Side-chain replacements at the interface of a nanobody and a bacterial thioesterase domain

The target was a bacterial thioesterase domain-containing protein. Its site combined a strand, a neighbouring helix and nearby loops.

Target sequence: MSIIELLGLKTTLISAEKTIVSVSVSDKLMQPYGIVHGGVNALLAETAASLGAKATLPPEYIPVGVDIQTHHLKAVSAGHLIATAEPINIGHSIQVWSVTIHEQTANIVTSFSTVTIKCQKNNK

Starting nanobody (VHH) sequence: QLQLVESGGGLVQAGGSMRLSCAASRNIENYIMGWHRQAPGKQRELVAKIILHNSNYADSVKGRFTISRDNTKNTVYLQMNSLKVEDTAVYYCAAAALESSNSYWGQGTQVTVSS

Predicted structure:
């Protein structure tokens, strides 16, 4: 079972221009005191950026995460987190994506990330 | 272990229409499905791809070709309208997994557009 399945990440859009990944806030995402673990922001951002990068690539190429910078802007205790990835630069070997996370009900931005992806051919 | 088998190719007159099918041996819901083509002496090029419900097309075929999929039949289609002689190529179905590094190609089907 992948971490995507385990945590219940849902992908509603995948394209070279925009990728959207969401998750319902549940106990499995929490720190001990009822606030979503900050690492969830990075997980969502990496996932959304990687799927977006995959959408830009030929079938035999895979995206590999190289770097992620994540800003945790607001604490979240309930609702739905929506990660939206958009490209900053689509190079032949290196791509950079921005990812904004908002909470759906309040419609407020709760996290922002930049993700650097290396694109490499899947050799055996 | 995903097998892809193209069908529906053949000879067609310029201005005509043709539909290609790609039968997959397993569920295709979690794959980027696409059609590529290779004309004699040219490199293989993307024609169209579909990810979830979002489709993308090469500029040369926009407005003339439509990609679609039926996940219940594990089948992807390419509807080709207003065919031109320059559409003559071998058309390949391709699948790339969303959550793994696996990718697969079909054997190809010939499309020949006569003037």
């Amino acid at each position: 079972m992948s971490i995507i399945e385990l945590l219940g990440l849902k992908t509603t859009l995948i394209s070279a221009e925009k990728t959207i990944v969401s998750v319902s806030v549940s106990d499995k995402l929490m720190q001990p005191y009822g606030i979503v673990h900050g690492g969830v922001n990075a997980l969502l951002a990496e996932t959304a950026a990687s799927l977006g990068a995959k959408a830009t690539l030929p079938p035999e190429y895979i995206p590999v995460g190289v770097d992620i910078q994540t800003h945790h802007l607001k604490a979240v205790s309930a609702g739905h987190l929506i990660a939206t990835a958009e490209p900053i630069n689509i190079g032949h070997s290196i791509q950079v994506w921005s990812v904004t996370i908002h909470e759906q009900t309040a419609n407020i931005v709760t996290s922002f990330s930049t993700v650097t992806i290396k694109c490499q051919k899947n050799n055996k | 272990q995903l097998q892809l088998v193209e069908s529906g190719g053949g000879l067609v007159q310029a201005g005509g229409s043709m539909r290609l099918s790609c039968a997959a041996s397993r569920n295709i819901e979690n794959y980027i499905m696409g059609w590529h083509r290779q004309a004699p002496g040219k490199q293989r090029e993307l024609v169209a791809k579909i990810i979830l419900h979002n489709s993308n097309y090469a500029d040369s075929v926009k407005g003339r070709f439509t990609i679609s999929r039926d996940n219940t039949k594990n089948t992807v289609y390419l509807q080709m309208n207003s065919l031109k002689v320059e559409d003559t190529a071998v058309y390949y179905c391709a699948a790339a997994a969303l959550e793994s590094s696996n990718s697969y190609w079909g054997q190809g089907t010939q499309v020949t557009v006569s003037s």

Residues were numbered sequentially along each chain, without an antibody numbering scheme. Initially, the nanobody's CDR2 lay along the target strand from Thr11 to Ile14 and reached Ala55 in the helix. CDR3 met target Ile4, Ile14, Leu51, Ile62 and Asn122, and joined framework residues around target Pro59. All structures and binding effects described here came from computation rather than measurement. Each round was compared with the parent, the best design up to that point.

1. Binding-wise, the CDR2 variant Asn54Trp was predicted to be improved. Asparagine had only grazed target Leu13, Ile14 and Ser15, whereas tryptophan packed against target Ser15 and Ala16. The broad indole probably covered enough of this loop to outweigh a lost contact between binder Leu52 and target Thr12. The variant became the parent.

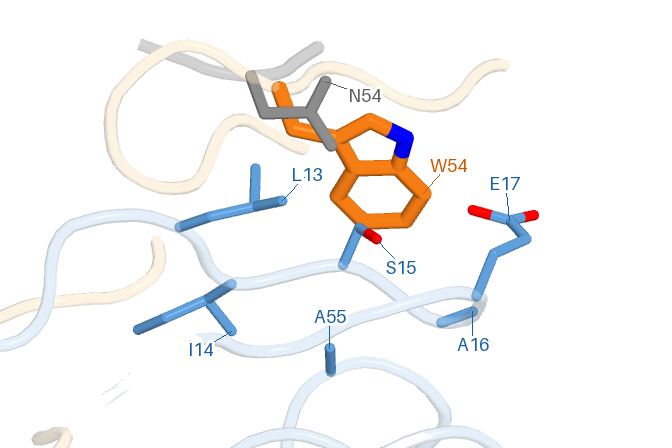
Asn54Trp, with the old side chain in gray, the new one in orange and target residues, including Ser15 and Ala16, in blue. Only one of the repeated predictions is pictured each time, with dashes for its possible hydrogen bonds; a bond that most other predictions lack is treated as absent in the text.

2. For the Leu52Thr, Ala96Tyr and Ser101Arg variant, the predicted strength of binding shrank sharply. In the parent, these positions met the target's strand, Pro59, and Ile62 with Asn122, respectively. The variant could not be placed reliably, so reduced nonpolar contact in CDR2 and crowding in CDR3 remained conjectures.

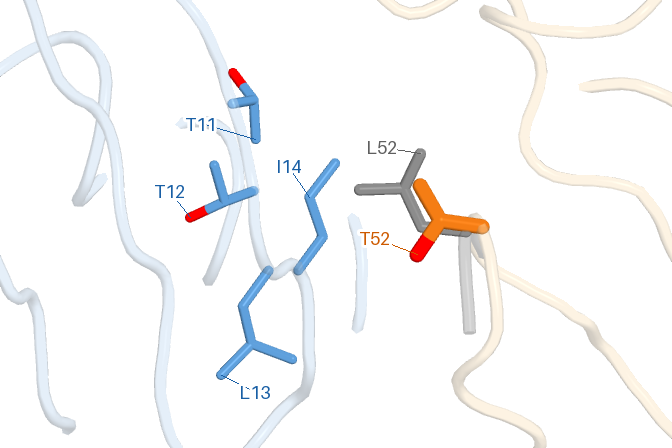
Leu52Thr, superimposed on the parent's pose, beside target Thr11 to Ile14.

3. Should Lys49Leu, Ile51Gln and Ser101Thr be made together, recognition of the target was expected to deteriorate greatly. Binder Lys49 had hydrogen-bonded to the backbone of target Ala55, which a leucine side chain cannot do. Glutamine brought polarity to the contact with target Ile14, and threonine added a branch near target Ile62. No dependable complex emerged, and the effects could not be separated.

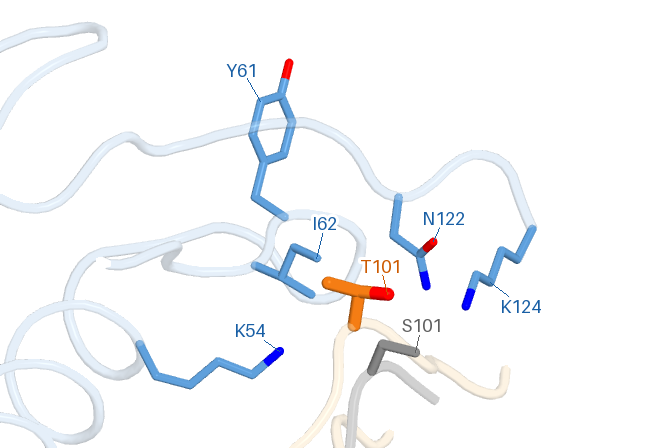
Ser101Thr, superimposed on the parent's pose, near target Ile62 and Asn122.

4. In binding terms, the Trp54Ser variant was modelled as impaired. Packing against target Ser15 and Ala16 gave way to glancing contact with target Leu13 and Ile14. Like asparagine, serine appeared too small to cover the loop, and tryptophan was retained.

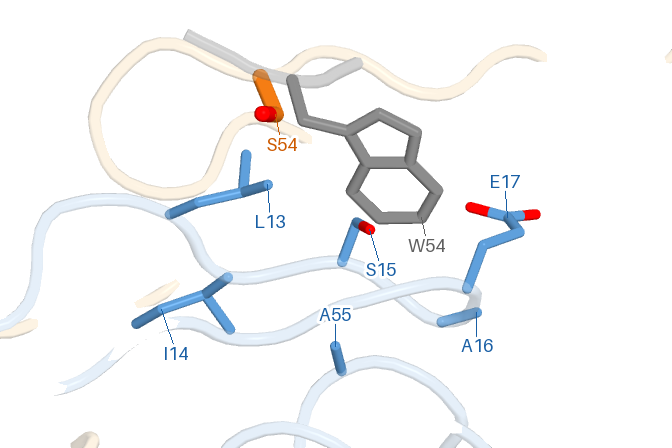
Trp54Ser beside target Leu13 to Ala16.

5. For the CDR3 variant carrying Ala97Ser, Ser101Pro and Ser103Ala, computed binding strength fell steeply. Binder Ala97 had scarcely reached target Lys54, Ser101 had met target Ile62 and hydrogen-bonded to target Asn122, and Ser103 had rested on target Pro59. Proline restricts the backbone and alanine lacks serine's hydroxyl, but without a credible bound model the cause stayed open.

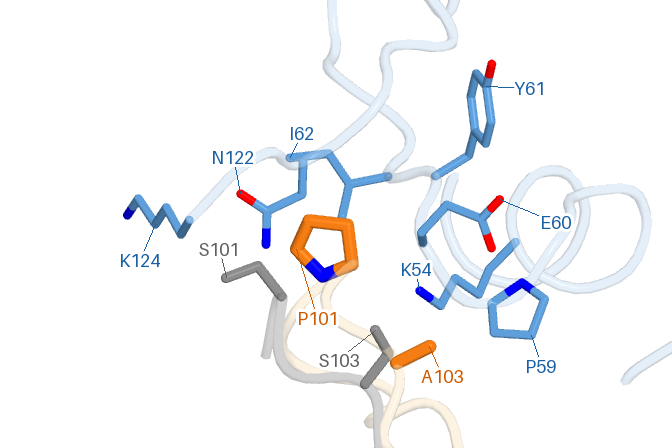
Ser101Pro and Ser103Ala, overlaid on the parent's pose, near target Pro59, Ile62 and Asn122.

6. Should Ile51Glu be made in CDR2, recognition was predicted to deteriorate severely. Isoleucine had packed against target Ile14, and this replacement alone left no well-defined binding arrangement. The likely reason was the cost of drawing a carboxylate out of water onto a nonpolar surface.

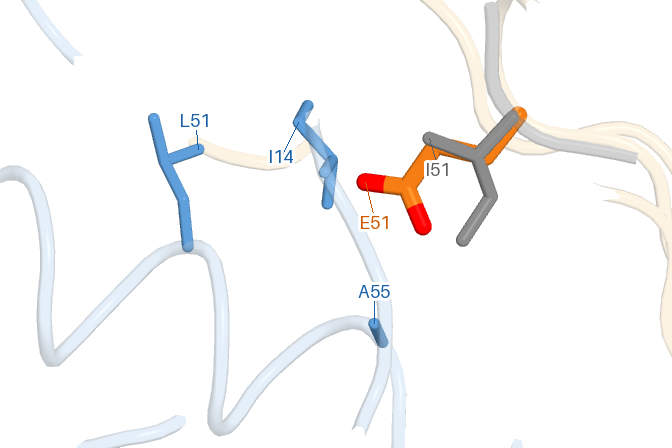
Ile51Glu, overlaid on the parent's pose, with target Ile14, Leu51 and Ala55.

7. Binding-wise, the Lys49Asn, Ala96Trp and Ser103Asn variant was predicted to be heavily impaired. Its position on the target was uncertain. The shorter Asn49 may have failed to reach the backbone of target Ala55, while the larger residues at binder positions 96 and 103 may have crowded target Pro59.

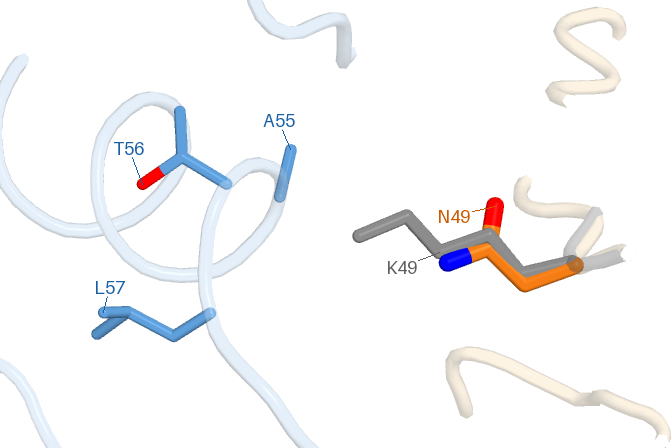
Lys49Asn, placed on the parent's pose, beside target Ala55, Thr56 and Leu57.

8. For the CDR3 variant Glu99Tyr, the predicted strength of binding grew substantially. Glutamate had touched target Ile4 but lay near the like charge of target Glu5. Tyrosine kept the Ile4 contact, packed against target Leu51 and hydrogen-bonded to target Thr11, so relieved repulsion and added contact probably both helped. Elsewhere, binder Trp54 gained contact with target Ala55, and binder Ser101 kept only its backbone hydrogen bond to target Asn122. The variant became the parent.

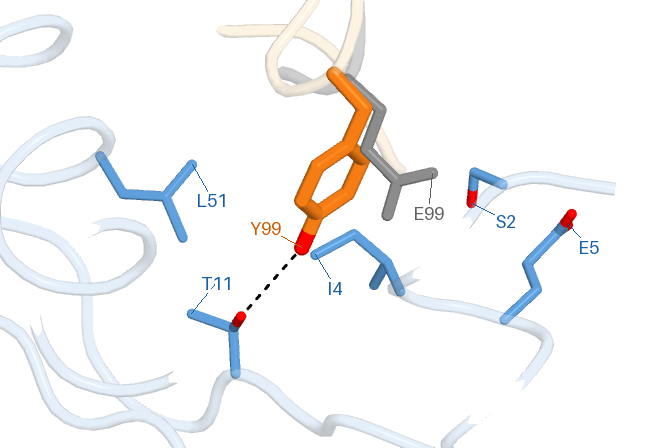
Glu99Tyr among target Ile4, Glu5, Thr11 and Leu51.

9. Should Ser55Thr, Ala97Ser and Ser101Pro be combined, recognition was expected to improve, and all three were carried forward. Binder Thr55 made no stable contact, Ser97 only brushed target Lys54, and Pro101 preserved the packing against target Ile62 and the backbone hydrogen bond to target Asn122. Binder Tyr99 lost contact with target Ile4. These contacts did not explain the gain, although proline may have stiffened CDR3. The contrast with round 5 suggested that Ser103Ala had been harmful there, but the parent and Ser55Thr also differed.

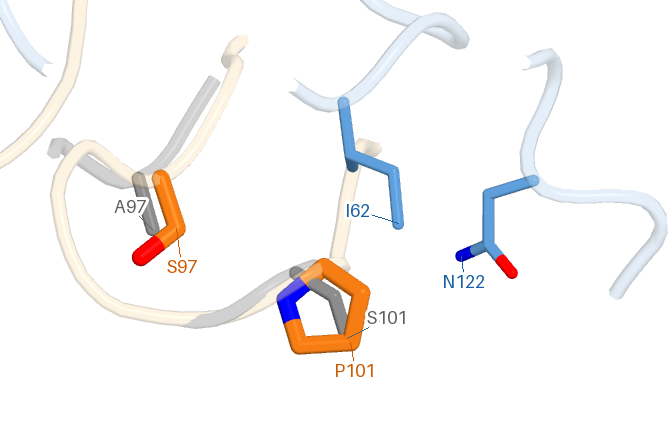
Ser101Pro and Ala97Ser, with target Ile62 and Asn122.

10. In binding terms, the Trp54Phe variant was computed to be greatly impaired. Tryptophan had spanned target Ser15, Ala16 and Ala55, whereas phenylalanine yielded no trustworthy complex. Aromatic character alone seemed insufficient, and bridging loop and helix probably required the larger indole.

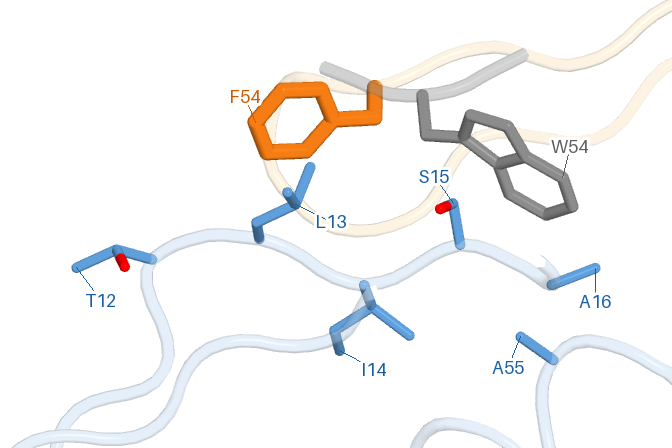
Trp54Phe near target Ser15, Ala16 and Ala55.

11. For the CDR3 variant Leu98Tyr, modelled binding strength shrank markedly. Leucine had lain against target Ile14 and Leu51, where strand and helix met. The variant found no convincing placement, perhaps because a rigid ring with a polar tip fitted poorly into this nonpolar space.

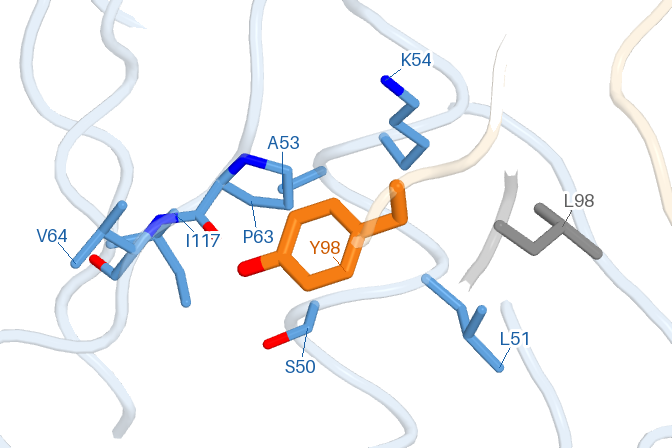
Leu98Tyr, superimposed on the parent's pose, near target Leu51, Lys54 and Pro63.

12. Should His53Thr, Trp54Ser and Ser103Asp be made, recognition was predicted to deteriorate greatly. Binder His53 had lacked a lasting contact, but the other replacements removed the indole from target Ser15, Ala16 and Ala55 and put a charge beside target Pro59. No reliable structure resulted. Round 4 implicated Trp54Ser in at least part of the decline.

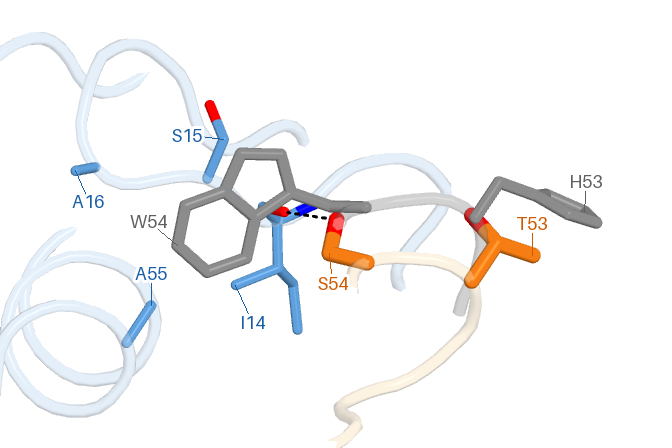
Trp54Ser and His53Thr, with target Ile14, Ser15, Ala16 and Ala55.

13. Binding-wise, the CDR3 variant with Ala96Leu, Tyr99Arg and Ser103Lys was predicted to be severely impaired. Arginine replaced the ring that had rested on target Leu51, while leucine and lysine enlarged small residues facing target Pro59. Charge and bulk plausibly suited these nonpolar surfaces poorly, although the bound geometry was unresolved.

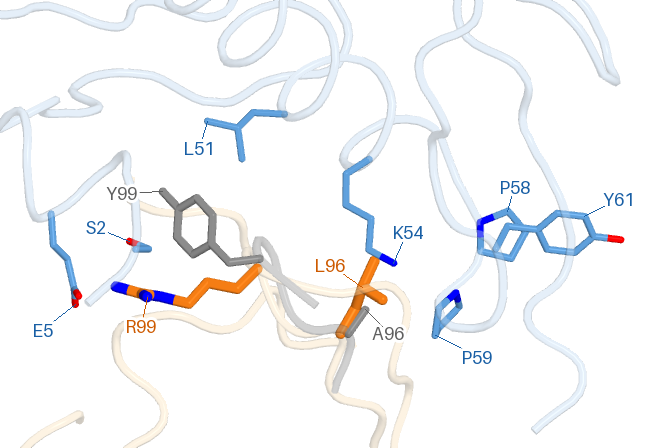
Tyr99Arg and Ala96Leu, overlaid on the parent's pose, near target Glu5, Leu51 and Pro59.

14. For the Ile51Val, Trp54Thr and Tyr99Phe variant, expected binding strength dropped sharply. Valine still met target Ile14 and phenylalanine still met target Leu51, but threonine merely skimmed target Leu13 to Ser15. Loss of the indole's packing was the most visible change, though the other replacements could also have contributed.

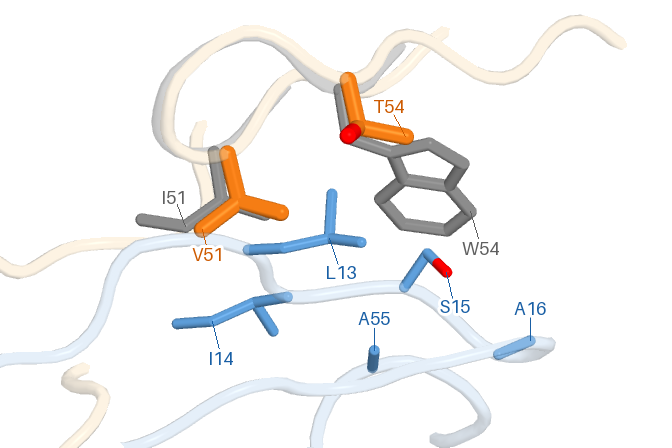
Trp54Thr and Ile51Val beside target Leu13 to Ala16 and Ala55.

15. Should Leu52Tyr, Ser97Gly and Ser103Gly be introduced, recognition was expected to become far poorer. Leucine had covered target Thr12 to Ile14, whereas tyrosine met only Ile14. Binder Gly97 stayed marginal to target Lys54, Gly103 hardly reached target Pro59, and framework His36 lost its contact with that proline. Thinner packing at both patches probably underlay the result.

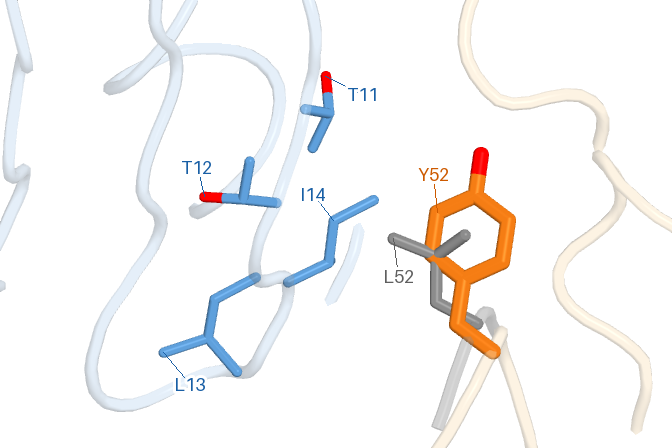
Leu52Tyr alongside target Thr11 to Ile14.

16. In binding terms, the Ile51Met, Ala94Val and Leu98Phe variant was modelled as strongly impaired. The parent's residues had packed against target Ile14, Pro59, and Ile14 with Leu51, respectively. Every replacement was nonpolar, yet no well-supported complex formed in the model, which suggested that shape mattered as well as hydrophobicity.

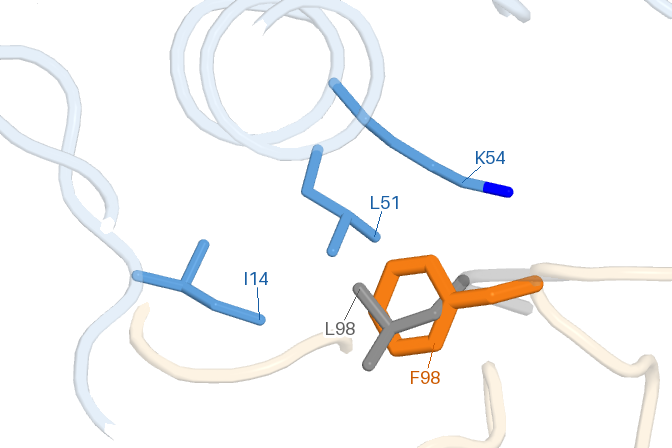
Leu98Phe near target Ile14, Leu51 and Lys54.

The best design overall came from round 9 and carried Asn54Trp, Ser55Thr, Ala97Ser, Glu99Tyr and Ser101Pro. It was predicted to bind far better than the starting nanobody, with a confidently modelled interface.

Final sequence: QLQLVESGGGLVQAGGSMRLSCAASRNIENYIMGWHRQAPGKQRELVAKIILHWTNYADSVKGRFTISRDNTKNTVYLQMNSLKVEDTAVYYCAAASLYSPNSYWGQGTQVTVSS

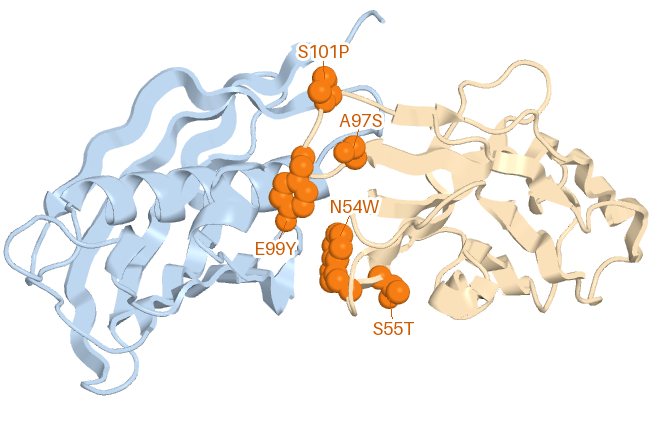
The whole final complex, with the target in pale blue, the binder in pale orange and side chains that differ from the start as orange spheres.

Taken together, the predictions favored aliphatic residues on the target's strand and helix: binder Ile51, Leu52 and Leu98 around target Ile14, with Leu98 also meeting target Leu51. They favored tryptophan at binder position 54, across target Ser15, Ala16 and Ala55, and a neutral tyrosine at position 99 against target Leu51. Target Pro59 was best accommodated by the binder's small Ala94, Ala96 and Ser103, together with framework His36 and Trp105. Binder Ile32 rested on target Lys54, Lys49 hydrogen-bonded to the backbone of target Ala55, and Pro101 engaged target Ile62 and Asn122.

On the binder, the predictions disfavored glutamate at positions 51 and 99, smaller residues at 54 and an aromatic ring at 98. Enlarging the residues around target Pro59, or replacing binder Lys49 or Leu52, also appeared unfavorable, although that evidence came only from combined replacements.